Designing a minibinder against a BrnT family toxin

The target was a bacterial toxin of the BrnT family. Its binding site was a set of strands carrying hydrophobic side chains, bordered by loops and a short stretch of helix.

Target sequence: MRCTFEWDEKKNLTNQKKHGISFEEAQYAFADKKKIILFDLIHSKSEKRYFCITQIKRGIITVRFTYRTKKLRIFGAAFWRAGRKKYLVR

The starting binder had 69 residues and met the site with two helices: NMSREERKDQKKQLKKILPLVKEEIRYLRRLKKERPGDAEDIEDDLEEFISLKADIEKAIQILEELERQ

Folding the sequences together gives this model.
Amino acid sequence: MRCTFEWDEKKNLTNQKKHGISFEEAQYAFADKKKIILFDLIHSKSEKRYFCITQIKRGIITVRFTYRTKKLRIFGAAFWRAGRKKYLVR
Amino acid sequence: NMSREERKDQKKQLKKILPLVKEEIRYLRRLKKERPGDAEDIEDDLEEFISLKADIEKAIQILEELERQ
Repeated sequence: MRCTFEWDEKKNLTNQKKHGISFEEAQYAFADKKKIILFDLIHSKSEKRYFCITQIKRGIITVRFTYRTKKLRIFGAAFWRAGRKKYLVR
Repeated sequence: NMSREERKDQKKQLKKILPLVKEEIRYLRRLKKERPGDAEDIEDDLEEFISLKADIEKAIQILEELERQ
């Protein structure tokens, strides 16, 4: 169950500068079977937006994304610094 | 459009995650004070988690109002 990823490269570079994670790295969030995907009720107006919270190699991240036709469009990612792994054990 | 079951599950998950986001914010504020050399990077992450907290709180409020309908 693989999908293709896409993003705006300007947003990718800004995200790397601000949060120390690239969207190339953030895409691995979606391979984790323990990932949590939540609908973003506040920002889902004409386009449905979601949060993914999961563990990747370098730590726990939140990824902001939308679904496109057979693609996931990533538009934000940030590390959790406190290492809150307990919410991923379910 | 989310079903009733999907709304209940999402509210449950949001209520579980919210205290963890609050703890992350407290941790980042403390870390920013302890590491002034990293303060700008920490502030960028803090802004992200403050925004996430606000979004989760509003989402829970909306989901609770929908249950009353």

All structures and changes in binding came from a computational model that assessed predicted interfaces, and none was measured. Each trial edited the template, the best binder so far.

The first trial, Asp44→Asn, left predicted affinity about the same. Both side chains lay against the target's Lys18 from the second helix, suggesting that the negative charge added little. The edit was not kept.

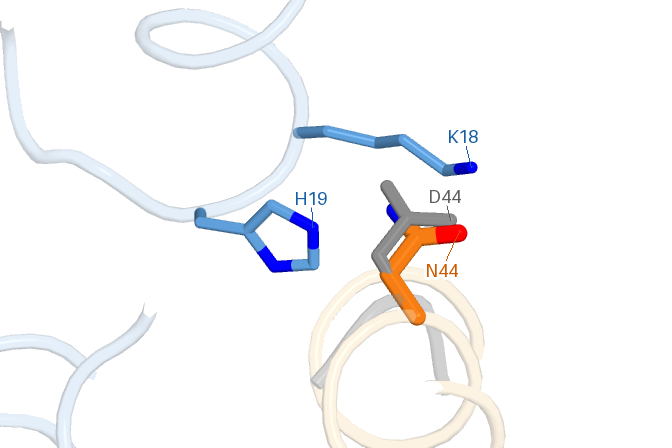
Asp44→Asn near target Lys18 and His19, with the old side chain gray, the new one orange and target residues blue. In every panel, a dashed line is a polar contact in that particular model; a bond that most other predictions lack is treated as absent in the text.

Leu14→His with Asp44→Asn ranked far better. In the first helix, Leu14 had only grazed the target's Leu38, whereas histidine packed against it and hydrogen-bonded to the backbone of target Phe39. Since Asn44 alone had been neutral, the gain probably came from histidine, whose ring can both pack and bond. Both edits entered the template.

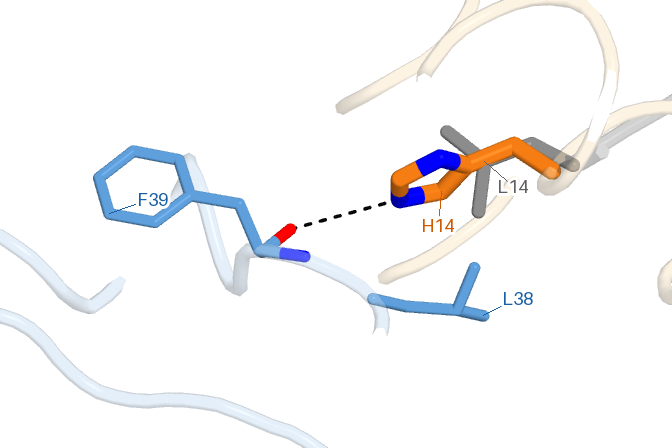
Leu14→His beside target Leu38 and Phe39.

With Gln13→Leu, Lys16→Ile and Leu20→Asp, predicted affinity was much lower. All three made new contacts, but the binder shifted, and its Glu24 lost hydrogen bonds to the backbone of target Arg81 and Ala82. Placing a charge against the target's Trp80, where Leu20 had packed, may have contributed.

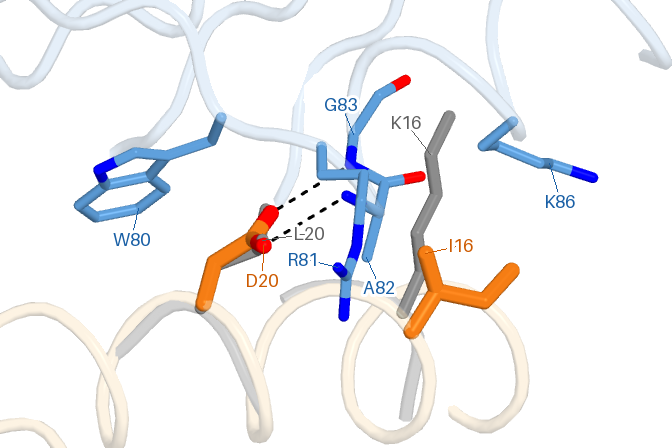
Leu20→Asp and Lys16→Ile with target Trp80, Arg81, Ala82, Gly83 and Lys86, the old binder overlaid on the new pose.

Phe49→Gln was expected to enhance affinity. Phenylalanine, in the second helix, had touched the target's Phe79 and Trp80, and glutamine retained only Trp80. A hydrogen bond and a salt bridge also disappeared elsewhere, so the contacts did not explain the gain. Gln49 joined the template.

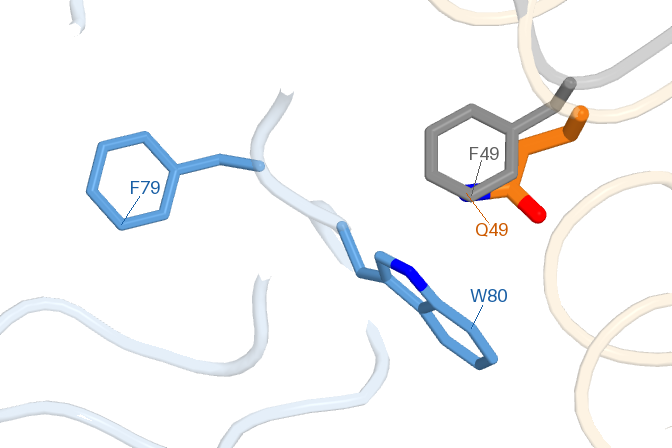
Phe49→Gln beside target Phe79 and Trp80.

Gln10→Asn, Asp41→Ser and Gln49→Glu together ranked far worse, and the model could not place the binder confidently. Gln10 had bonded to the backbone of target Ile37 and Phe39, which the shorter asparagine might not reach. Glu49 also brought a charge to a position beside target Trp80, so the cause remained open.

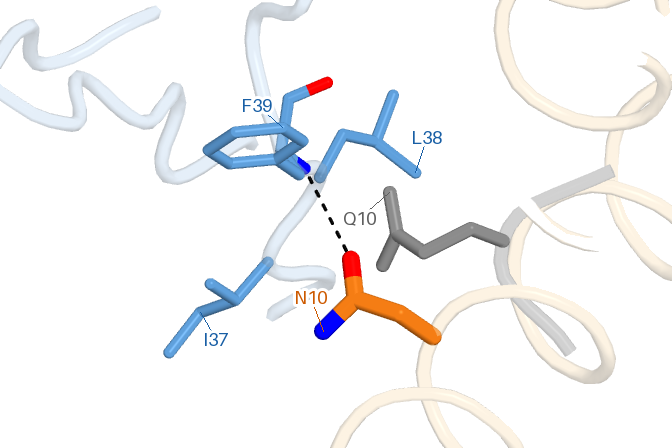
Gln10→Asn with target Ile37, Leu38 and Phe39.

The pair Leu20→Arg and Tyr27→Thr was expected to hurt binding. Arginine only brushed the target's Trp80, on which leucine had rested, and threonine lost most of tyrosine's contact with target Arg81 and Ala82. Both edits thus loosened the first helix's packing against this loop.

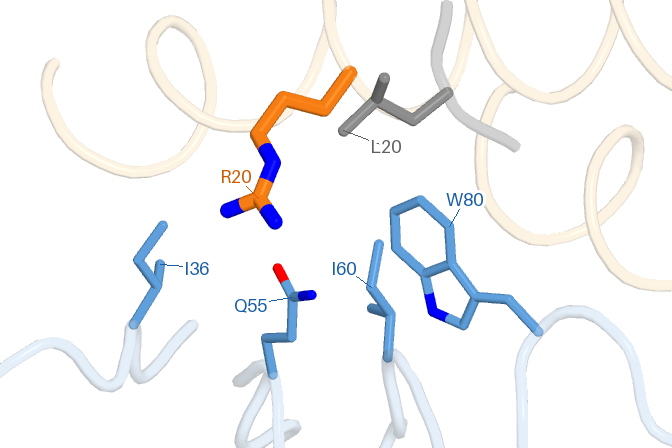
Leu20→Arg among target Ile36, Gln55, Ile60 and Trp80.

Predicted affinity was also lower with His14→Ser, Leu28→Val and Glu47→Leu. Serine hardly reached the target's Leu38 and lacked the bond to Phe39. Val28 still met target Arg81, and position 47 made no lasting contact either way, which left the loss of histidine as the likeliest cause.

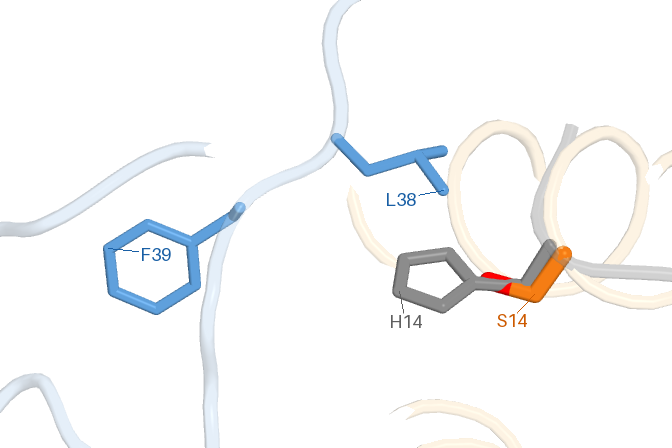
His14→Ser beside target Leu38 and Phe39.

Gln10→Arg, Leu20→Phe and Ile56→Thr ranked much worse, leaving no reliable pose. The original residues had packed on the target's Leu38 (Gln10 and Ile56) and Trp80 (Leu20). Added charge, bulk or polarity could each have disturbed those hydrophobic contacts.

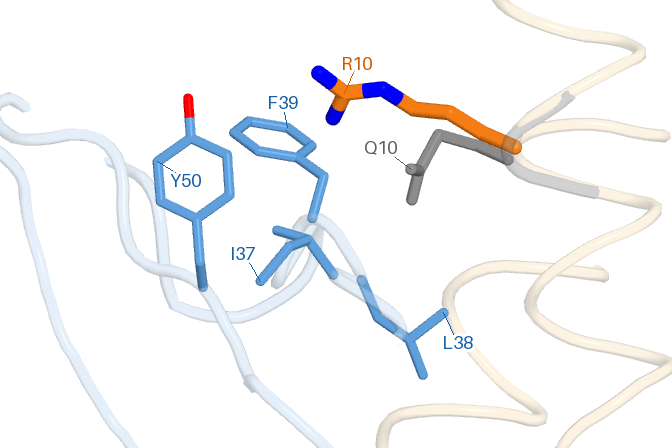
Gln10→Arg with target Ile37, Leu38, Phe39 and Tyr50, the variant overlaid on the earlier pose.

Lys16→Phe, Glu24→Met and Glu48→Leu were expected to reduce affinity sharply, and the binder's position again became uncertain. Lys16 had bonded to the backbone of target Arg90, Glu24 to that of Arg81 and Ala82, and Glu48 had paired with target Arg64. The hydrophobic replacements could not reproduce these polar links.

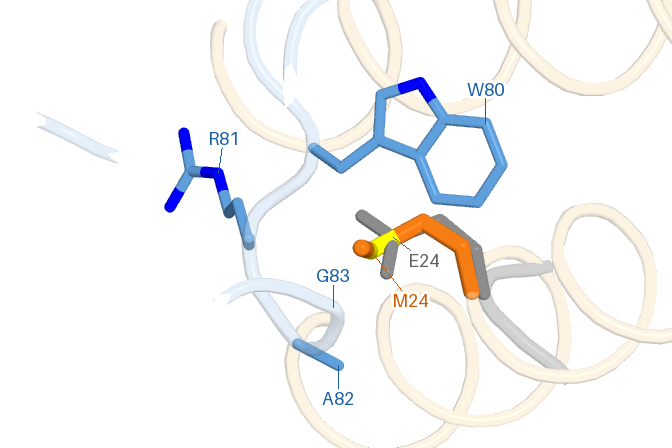
Glu24→Met with target Trp80, Arg81, Ala82 and Gly83, the variant overlaid on the earlier pose.

For Lys16→Leu, Asn44→Asp and Glu48→Asp, predicted affinity was far lower. Leu16 lost touch with the target's Ile36 and Arg90, and Asp44 only skimmed its Lys18. Asp48 kept the charge but lost the salt bridge to target Arg64, presumably for lack of reach.

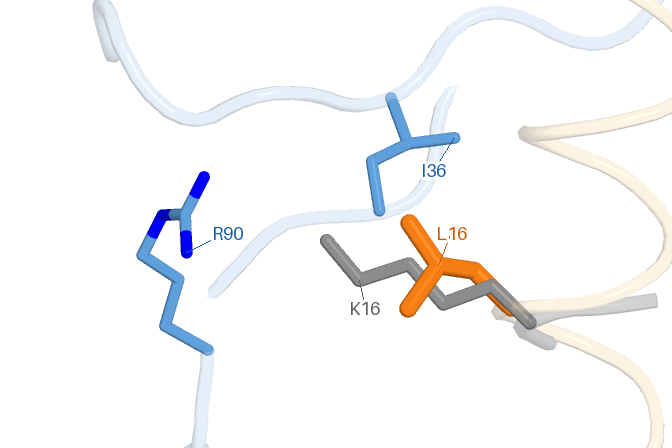
Lys16→Leu with target Ile36 and Arg90.

Glu24→Asp alone ranked far worse. Aspartate formed salt bridges with the target's Arg81 and Lys85, but gave up packing on Trp80 and the backbone bond to Arg81. The binder shifted, and its His14 and Ile17 came off target Leu38. Glutamate's extra carbon apparently let the first helix engage both loop and strand, which mattered more than new charge pairs.

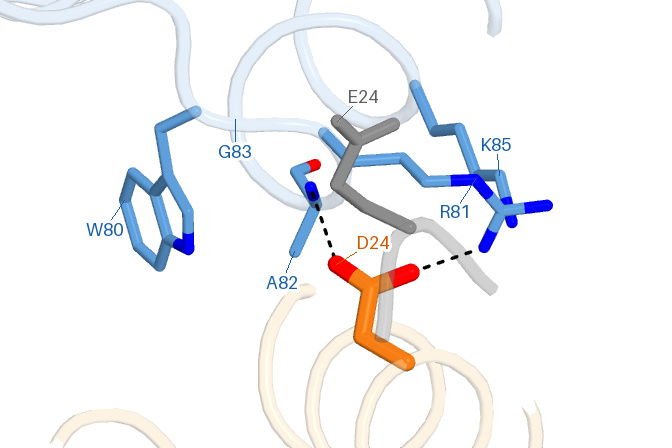
Glu24→Asp with target Trp80, Arg81, Ala82, Gly83 and Lys85.

His14→Leu, Asn44→Asp and Ser51→Ala were expected to hurt greatly, and no dependable pose emerged. Ser51 had only grazed the target's Arg64. The other edits reversed the second trial, removing histidine's bond to target Phe39, so the result was consistent with His14 being valuable.

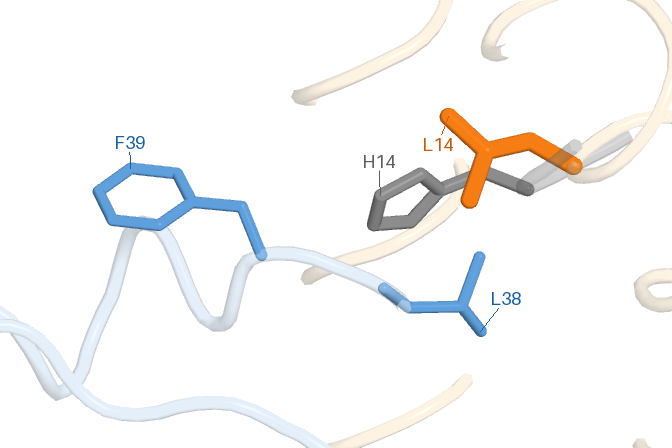
His14→Leu beside target Leu38 and Phe39.

With Gln10→Leu, Glu48→Trp and Leu52→Phe, predicted affinity was higher. Trp48 traded the salt bridge for broad packing on the target's His19, Thr62, Arg64, Gly76, Ala77 and Ala78, where the small residues plausibly left room for a ring. Phe52 kept leucine's contact with target Phe51 and added Leu38 and Ile53. Leu10 rested on target Phe39, although the backbone bonds from binder positions 10 and 14 were lost. Wider packing probably outweighed those losses, but no edit was tested alone. All three entered the template.

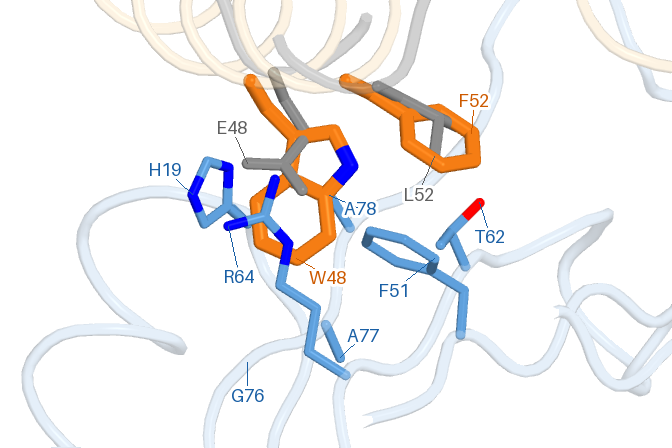
Glu48→Trp and Leu52→Phe with target His19, Phe51, Thr62, Arg64, Gly76, Ala77 and Ala78.

Asp41→Glu made no clear difference to the ranking and was not kept. A backbone hydrogen bond between Asp41 and the target's Arg81 gave way to glancing contacts with its Lys18 and Arg81, suggesting that the bond contributed little.

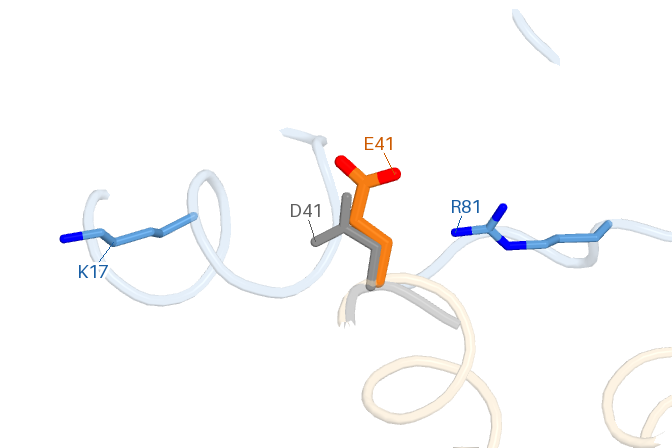
Asp41→Glu near target Lys17 and Arg81.

Leu20→Tyr, Asn44→Trp and Lys58→Leu ranked far worse, with no trustworthy placement. Leu20 had fitted against the target's Trp80 and Tyr87, Asn44 had by now bonded to the backbone of its Lys18, and Lys58 had lain on its Ile42. Either new ring may have been too bulky.

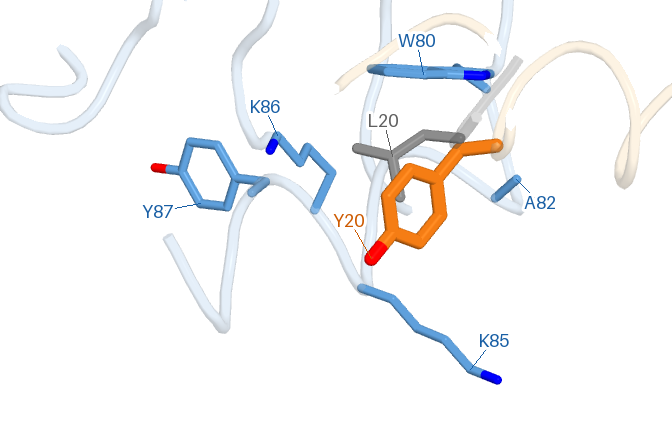
Leu20→Tyr among target Trp80, Ala82, Lys85, Lys86 and Tyr87.

Leu28→Ala with Gln49→Asp was expected to reduce affinity greatly. Alanine no longer reached the target's Arg81, on which leucine had packed. Asp49 lightly touched target Trp80, much as glutamine had, but put a charge beside an aromatic surface. Either change could have been responsible.

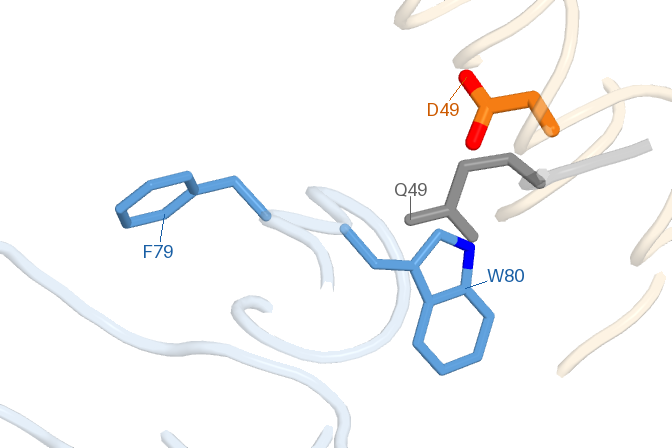
Gln49→Asp beside target Phe79 and Trp80.

Predicted affinity was much lower for Glu24→Ala with Asn44→Asp. Alanine still touched the target's Trp80 but could not bond to the backbone of Arg81 and Ala82, while Asp44 lost the bond to target Lys18. The damage fitted the earlier results at position 24, though Asp44 may have shared in it.

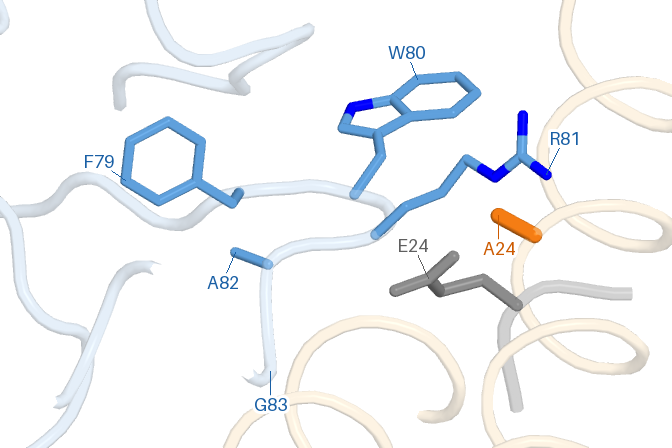
Glu24→Ala with target Phe79, Trp80, Arg81, Ala82 and Gly83.

Ala59→Val ranked worse. Both residues packed on the target's Leu41 and Ile42, so the contacts offered no clear explanation. Valine's branched side chain is less suited to a helix, which may have mattered.

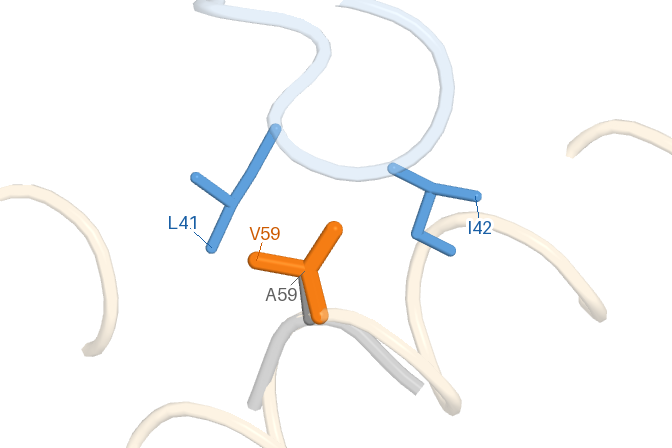
Ala59→Val beside target Leu41 and Ile42.

The best design came from the thirteenth trial and carried Gln10→Leu, Leu14→His, Asp44→Asn, Glu48→Trp, Phe49→Gln and Leu52→Phe. It ranked far above the start, with a confidently predicted interface.

Final sequence: NMSREERKDLKKQHKKILPLVKEEIRYLRRLKKERPGDAEDIENDLEWQISFKADIEKAIQILEELERQ

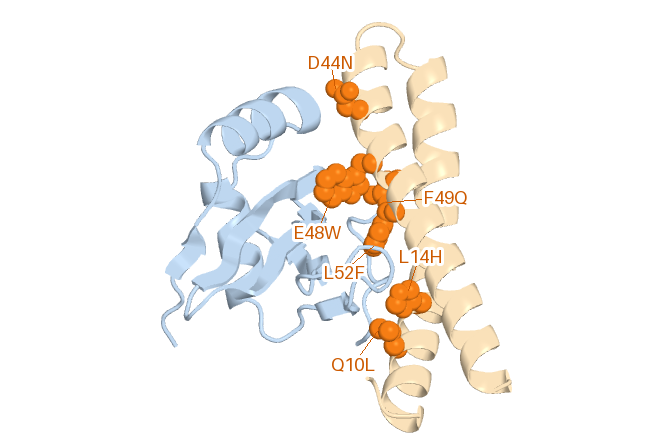
The final complex, with the target pale blue, the binder pale orange and side chains that differ from the start as orange spheres.

Overall, the predictions favored broad packing on the target's strands and a precise hold on its Trp80 loop. In the first helix, they favored histidine at 14 against target Leu38, leucine at 20 against Trp80, and glutamate at 24, long enough to bond to the backbone of Arg81 and Ala82. Tyr27 and Leu28 of the binder covered the same loop. In the second helix, they favored neutral glutamine at 49, small alanine at 59 and, as a group with Leu10, aromatic rings at 48 and 52, facing the target's Gly76 to Ala78 and Phe51 respectively.

The clearest edits to avoid were shortening Glu24 and enlarging Ala59 to valine. Charged or aromatic residues at 20, acids at 49 and smaller side chains at 14, 27 or 28 also accompanied lower predicted affinity, though only in combined edits.